# Designing a minibinder against a Thermoplasmatales nucleotidyl transferase domain protein

The target is a polymerase nucleotidyl transferase domain-containing protein from unclassified Thermoplasmatales.

Target sequence: MDIFLENDLKRLRYLKNYEKVAESVKAICLKHDSKARVILFGSVLRGNWTGDSDIDLLVILQAPAAKDRITVDVWRKIEAPVEIHFSSEEMFKNWYMKFLDVYSEI

Starting binder: QSVTVTLKLDGDIAYVTLKNSKGEEVKLKREIEEEESDGVILYELDGDSDNPDYKIYLMVPLDDDEYGLMIEHKGKKYRFKDKDVKIKQ

Folding the sequences together gives this model.
Amino acid sequence: MDIFLENDLKRLRYLKNYEKVAESVKAICLKHDSKARVILFGSVLRGNWTGDSDIDLLVILQAPAAKDRITVDVWRKIEAPVEIHFSSEEMFKNWYMKFLDVYSEI
Amino acid sequence: QSVTVTLKLDGDIAYVTLKNSKGEEVKLKREIEEEESDGVILYELDGDSDNPDYKIYLMVPLDDDEYGLMIEHKGKKYRFKDKDVKIKQ
Repeated sequence: MDIFLENDLKRLRYLKNYEKVAESVKAICLKHDSKARVILFGSVLRGNWTGDSDIDLLVILQAPAAKDRITVDVWRKIEAPVEIHFSSEEMFKNWYMKFLDVYSEI
Repeated sequence: QSVTVTLKLDGDIAYVTLKNSKGEEVKLKREIEEEESDGVILYELDGDSDNPDYKIYLMVPLDDDEYGLMIEHKGKKYRFKDKDVKIKQ
């Protein structure tokens, strides 16, 4: 029994519309940190995604205390299969920029 | 067409029912564990059950009655809009 079969079928529509999903996530982030940055990366950007893929988003916060409120809002409002990674500006510059090969700022 | 989730909270125990549009159900009994961070309580509905592949998380802001529910099952994370979640006492 696959209780989530219908949810998994909806994932495909979201994966095809990953840019719109990323924009919705950014709107949530800006509500809680007006200087938040959102970086899309991973398989949806490279075009090699499958039905099991996630929409990978790096969320760069100036106010780290906003993390949990953003998470609550994402859980309530975003059905799409997003995977959110929170980062500071320093962590982005020192780690992510060195290891991400293809990414796009939303 | 999304799965609906009913949570019944009874002390330290949560009873969770997942139901899809085809009438299939999964019923879970979980111990409630909590952790507070930055004005939000995270409830992990974890513990022994017949369906250990389901991991259930509820986030509740301290100053708000809005909550977020997330279920992880077989490596996939599922989120639910407010209309698909009911919490009972």

All structures and binding effects here are computational predictions, with no experimental measurements behind them.

## Around target Phe4 and Asp8

Trial 1 makes V3L and K81F in the starting binder, our initial reference. Val3, on strand 1, rests against target Ile3 and Phe4, while loop residue Lys81 grazes target Arg76, Lys77 and Glu79. The variant is predicted to perform far worse. Leu3 keeps the hydrophobic contacts and Phe81 meets target Arg76 and Glu79, but hydrogen bonds to target Ile3, Asn7, Asp68 and Glu79 disappear. The added bulk may disturb the fit.

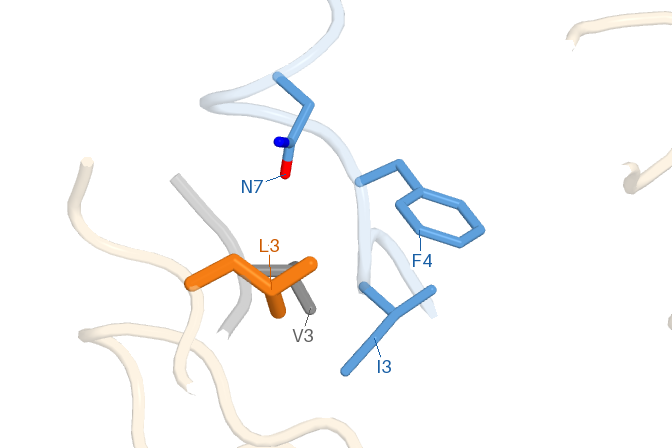
V3L near target Ile3, Phe4 and Asn7, with the old binder laid onto the new pose (old side chain gray, new orange, target residues blue). Here and below, any dashes link polar atoms that lie close in one sampled model; the text follows the consensus of the predictions, so the two can differ.

Trial 2 combines Q1S, Y78R and K81L. Binder Gln1 and Lys81 make only glancing contacts, whereas Tyr78, on strand 8, lies against target Phe4, Asn7 and Asp8 and hydrogen-bonds to Asp8. The prediction is strongly unfavorable, with no reliable pose. Losing such a well-connected ring is a plausible cause, though the substitutions cannot be separated.

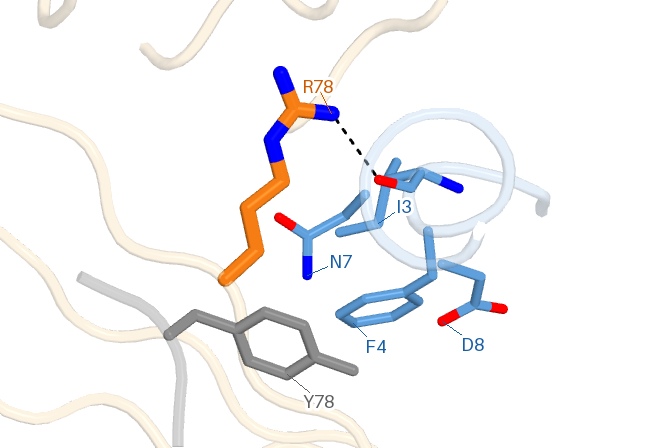
Y78R with target Ile3, Phe4, Asn7 and Asp8.

Trial 3 pairs M70E, at a strand 7 residue touching target Trp75, with Y78F at that same tyrosine. The variant seems, in the model, to bind less strongly than the reference. Phe78 keeps the packing and reaches target Arg11, but has no hydroxyl to offer Asp8. Glu70 still touches Trp75, putting a charge against an aromatic surface. Either could be costly.

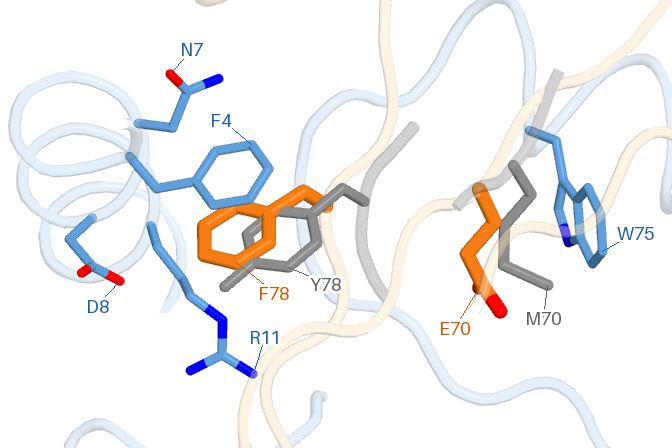
Y78F and M70E with target Phe4, Asn7, Asp8, Arg11 and Trp75.

Trial 4 makes P61Y and K76Y. Binder Pro61, on strand 6, contacts target Arg69 and Val72, and Lys76, on strand 8, forms salt bridges with target Asp8 and Asp52. The computed outcome is a large loss, and no dependable complex emerges. Tyrosine cannot replace the lysine's charge, and removing the proline may also reshape its strand.

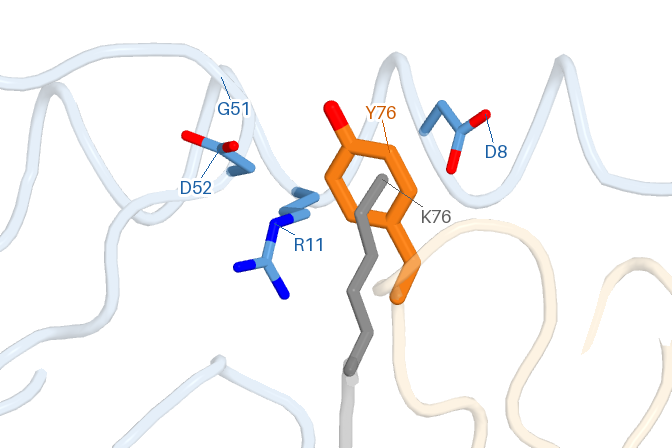
K76Y with target Asp8, Arg11, Gly51 and Asp52.

Trial 5 combines K76R with the loop substitutions S2D and D82E. Besides the Lys76 salt bridges, this involves hydrogen bonds from binder Ser2 to target Lys10 and Glu79, and a salt bridge from binder Asp82 to target Arg76. Predicted performance falls far below the reference. The new arginine keeps the lysine's acidic partners, and Asp2 pairs with target Lys10 but sits near Glu6 and Glu79. Glu82 has no steady partner, so the lost salt bridge is one suspect.

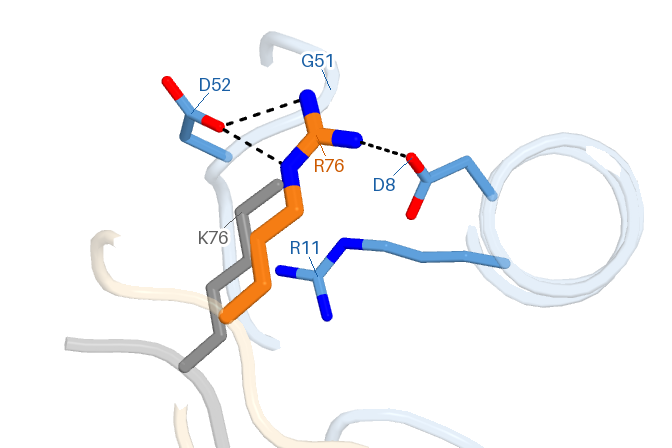
K76R with target Asp8, Arg11, Gly51 and Asp52.

## The target's N-terminus and Trp75

Trial 6 makes L18V and M70F. Binder Leu18, on strand 2, only brushes target Ile3 and Phe4, and Met70 leans on target Trp75. The pair is computed to be very unfavorable. Val18 now packs against Ile3 and Phe4, and Phe70 retains Trp75, although some contacts with target Asp68, Arg69 and Val74 go. The local contacts do not explain so large a drop.

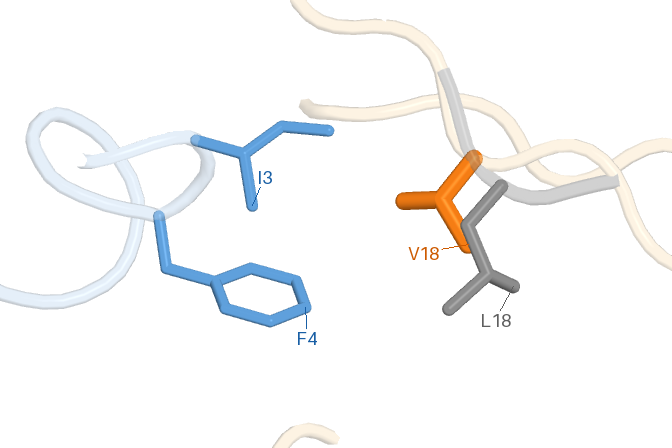
L18V with target Ile3 and Phe4.

Trial 7 pairs Q1S and S2D in the binder's N-terminal loop, where Gln1 skims target Glu6 and Ser2 hydrogen-bonds to target Lys10 and Glu79. This variant is predicted to bind more strongly and becomes the reference. Ser1 hydrogen-bonds to target Asn7 and makes a backbone hydrogen bond with Glu79, while Asp2 lies against Glu6 and makes a backbone hydrogen bond with Asn7. Each substitution appeared earlier in a losing combination, so they may work together, or their earlier companions may have caused those losses.

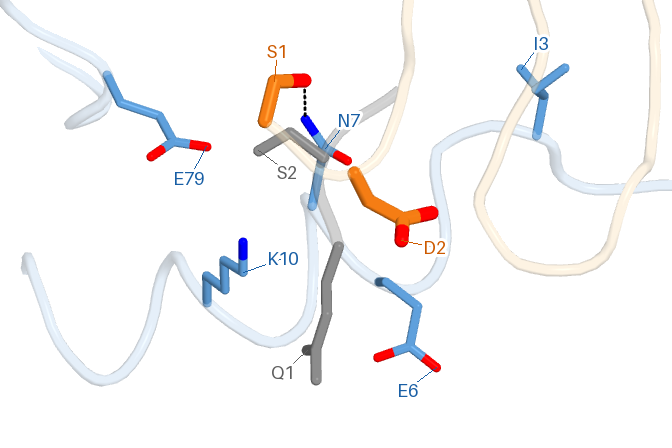
S2D and Q1S with target Ile3, Glu6, Asn7, Lys10 and Glu79.

Trial 8 makes V26L on strand 3 and Y54I on strand 6, both at residues touching target Ile3. The modelled outcome is a loss. Leu26 hardly reaches Ile3, Ile54 has no stable target contact, and binder Phe80 comes off target Phe4. This hydrophobic patch apparently depends on shape as well as greasiness.

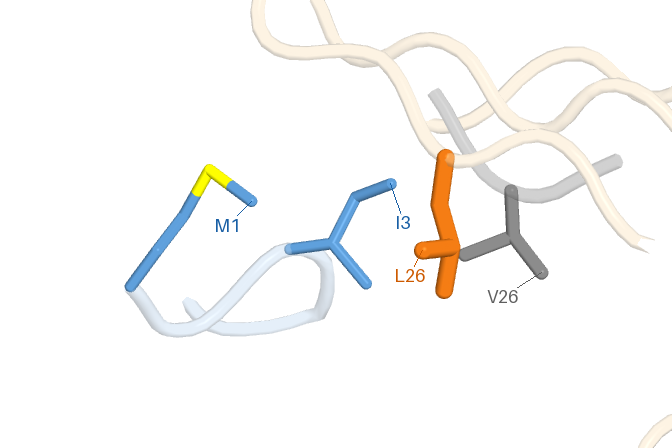
V26L with target Met1 and Ile3.

Trial 9 combines E24A, Y57L and Y67N. Binder Glu24, on strand 3, touches target Met1, Tyr57, on strand 6, touches target Trp75, and loop residue Tyr67 has a backbone hydrogen bond with target Arg76. The variant does far worse in the prediction, which finds no convincing pose. Shrinking side chains in several regions may remove too much support, but the culprit is unclear.

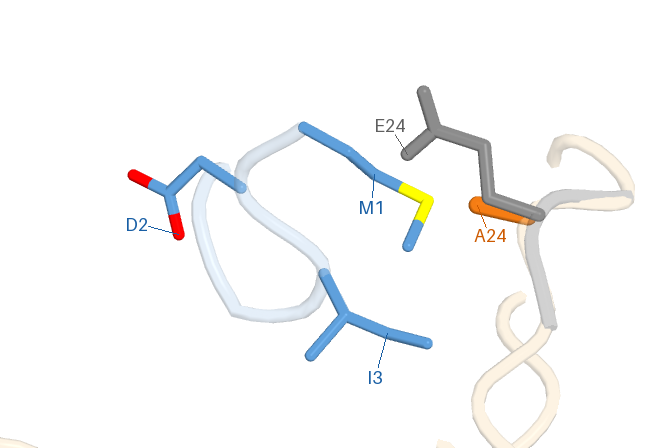
E24A near target Met1, Asp2 and Ile3, with the variant laid onto the earlier design's pose.

Trial 10 makes V3K and L69V. Binder Val3 sits on target Ile3 and Phe4, and Leu69, on strand 7, grazes target Trp75. The predicted effect is heavily unfavorable. Lys3 leaves the hydrophobic patch for target Glu6, close to the like charge of Lys10, and Val69 has no lasting contact. Together with V3L, this suggests that a compact hydrophobic residue suits position 3, though neither substitution was tested alone.

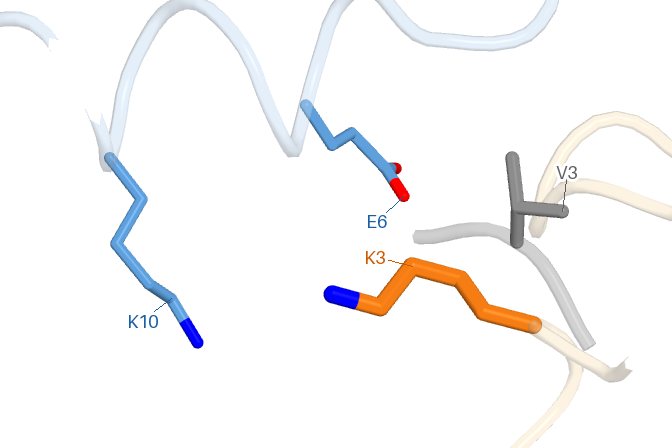
V3K near target Glu6 and Lys10, with the old binder laid onto the new pose.

Trial 11 pairs L69E with Y78R, replacing the leucine that skirts target Trp75 and the tyrosine that contacts target Phe4, Asn7 and Asp8. Binding is expected to be much weaker than the reference, and no pose is trustworthy. Y78R is shared with trial 2, which adds to the suspicion against it, although Glu69 could also destabilize the binder's sheet.

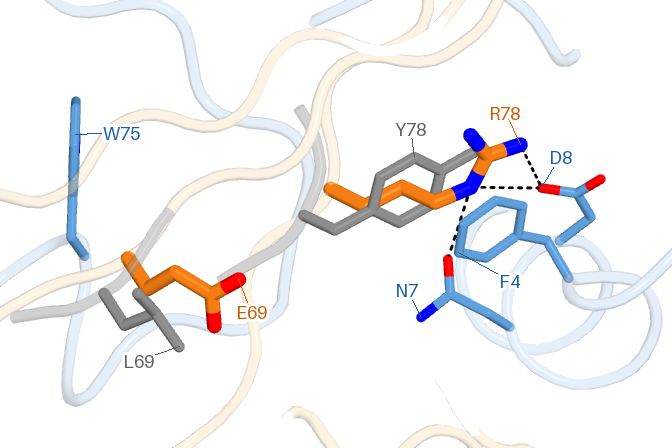
Y78R and L69E with target Phe4, Asn7, Asp8 and Trp75.

## The target's 65–77 helix and the Asp8–Asp52 patch

Trial 12 makes E66Y and K76R. Binder loop residue Glu66 forms a salt bridge with target Arg76 but lies near target Asp73, and binder Lys76 bridges to target Asp8 and Asp52. The computed outcome is an improvement, giving a new reference. Tyr66 lies on target Val72 and Arg76, probably trading mixed electrostatics for useful packing. Binder Arg76 keeps the salt bridges and packs against target Asp8 and Arg11. Neither earns sole credit, but with S2D and K76R now both accepted, D82E looks the likelier problem in trial 5.

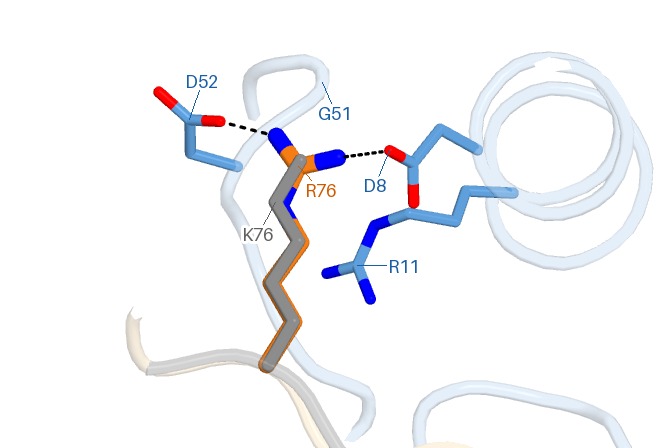
K76R with target Asp8, Arg11, Gly51 and Asp52.

Trial 13 changes loop residues with Y66R and F80Y. Binder Tyr66 covers target Val72 and Arg76, while Phe80 touches target Phe4 and shares a backbone hydrogen bond with Trp75. The variant is predicted to perform far worse, without a credible pose. Arg66 might be repelled by target Arg76, and Tyr80 might push a hydroxyl into a hydrophobic spot.

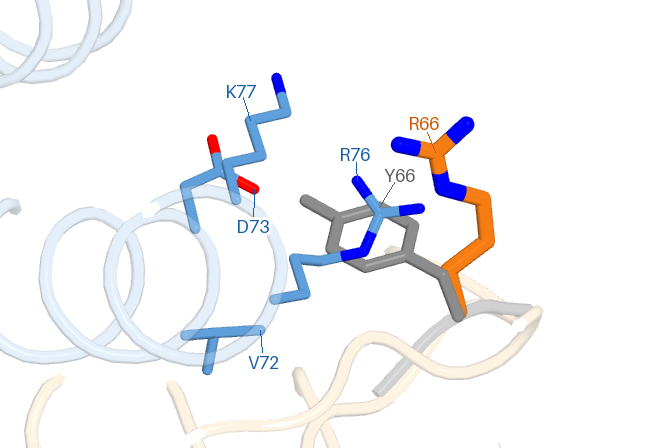
Y66R near target Val72, Asp73, Arg76 and Lys77, with the variant laid onto the earlier design's pose.

Trial 14 combines D46K, M59L and Y78R. Binder loop residue Asp46 has no regular target partner, Met59, on strand 6, spans target Asp68, Thr71, Val72 and Trp75, and Tyr78 still hydrogen-bonds to target Asp8. The prediction is sharply unfavorable. The pose shifts, and Leu59 retains only Trp75, perhaps lacking methionine's reach. Arg78 touches target Phe4 and Asn7 and hydrogen-bonds to the Ile3 backbone, but loses Asp8 despite their complementary charges.

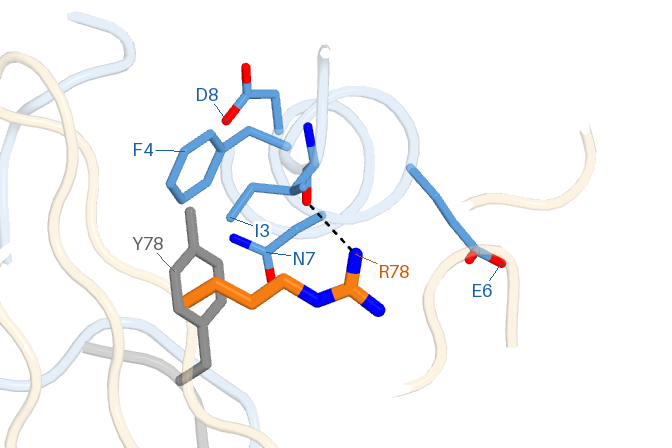
Y78R with target Ile3, Phe4, Glu6, Asn7 and Asp8.

Trial 15 makes S37V and R76Q. Binder Ser37, on strand 4, hydrogen-bonds to target Asp68, and binder Arg76 pairs with target Asp8 and Asp52. Modelled binding is much weaker than the reference. Val37 loses its partner, Gln76 keeps only a hydrogen bond to Asp52, and the hydrogen bonds of binder Ser1 and Asp2 go. As with K76Y, the missing positive charge is a likely contributor.

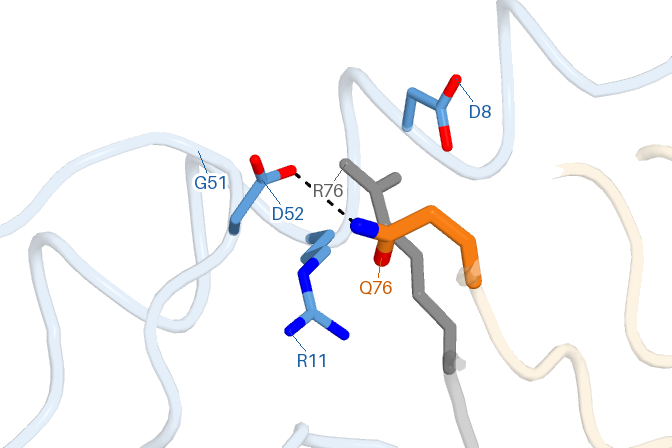
R76Q with target Asp8, Arg11, Gly51 and Asp52.

Trial 16 pairs L69A and M70L on strand 7, where Leu69 brushes target Trp75 and Met70 rests against it. The predicted outcome is a large loss. Ala69 and Leu70 make much the same contacts, so these do not account for it. Backbone hydrogen bonds at the binder's N-terminus vanish, possibly because altered internal packing changes how it sits.

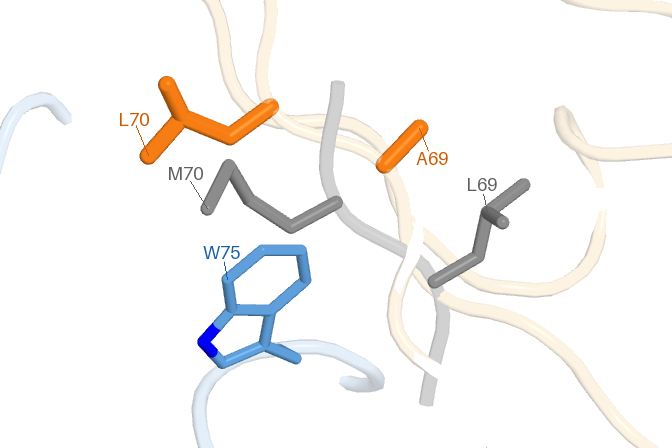
M70L and L69A with target Trp75.

Trial 17 combines Y57K, Y67V and R79P. Binder Tyr57 contacts target Trp75, and Tyr67 now only grazes target Val72 and Arg76. Binder Arg79, on strand 8, touches target Val74, Trp75 and Ile78 and hydrogen-bonds to the backbone of Ala80 and Val82. The variant is predicted to outperform the reference, and all its substitutions are kept. Lys57 still lies on Trp75, Val67 stays peripheral, and Pro79 packs against target Trp75 and Glu79 without the arginine's hydrogen bonds. Binder Lys77 gains a salt bridge to target Asp54 and a backbone hydrogen bond with Arg11. Proline may settle this strand in a useful position, but its contribution is not isolated.

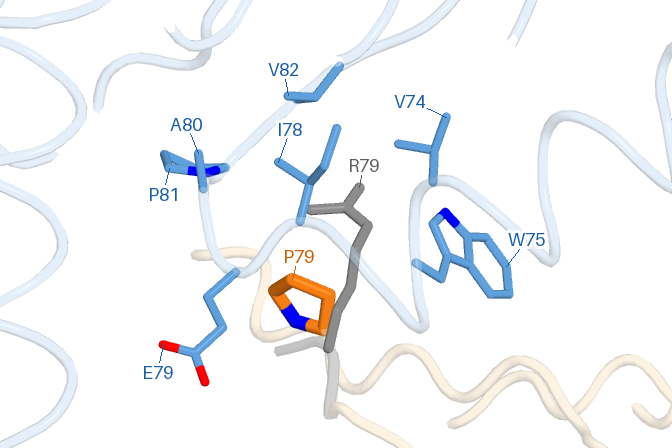
R79P with target Val74, Trp75, Ile78, Glu79, Ala80, Pro81 and Val82.

## What the predictions favor

The best design carries Q1S, S2D, Y57K, E66Y, Y67V, K76R and R79P. Its predicted binding is far better than the start's, and its modelled interface is confident.

Final binder: SDVTVTLKLDGDIAYVTLKNSKGEEVKLKREIEEEESDGVILYELDGDSDNPDYKIKLMVPLDDDYVGLMIEHKGRKYPFKDKDVKIKQ

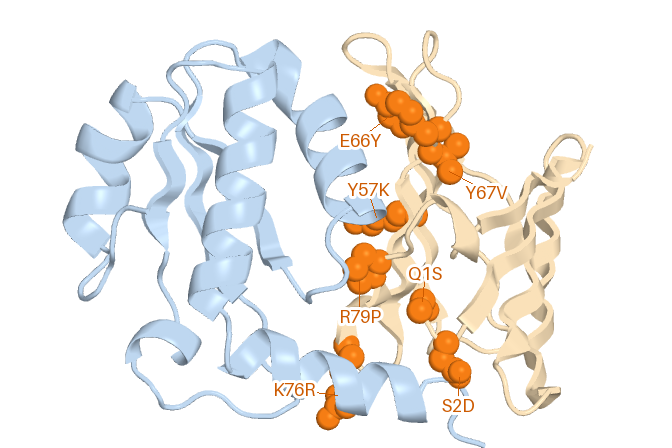
The whole final complex, with the target pale blue, the binder pale orange and side chains that differ from the start as orange spheres.

Since every trial changes several residues, these preferences are inferences. The predictions favor close hydrophobic cover of target Ile3 and Phe4, supplied by binder Val3, Leu18, Val26 and Phe80. Binder Tyr78 suits the boundary of that patch, offering a ring to Phe4 and a hydroxyl to Asp8. Small polar residues at binder positions 1 and 2 hold target Asn7 and Glu79 through hydrogen bonds.

Along the target helix bearing Val72 and Trp75, the models favor flexible methionines at binder positions 59 and 70 and tyrosine at 66, with Lys57 and Pro79 also accommodated against Trp75. Charge pairs complete the interface: a positive residue at binder 76 for target Asp8 and Asp52, binder Lys77 for target Asp54 and Glu83, and binder Asp82 for target Arg76.

The predictions argue against neutralizing binder position 76, putting arginine at 66 or 78, or adding bulk or charge at 3. Even conservative-looking replacements of binder Met59, Leu69, Met70 and Asp82 deserve caution, as they appear only in losing variants.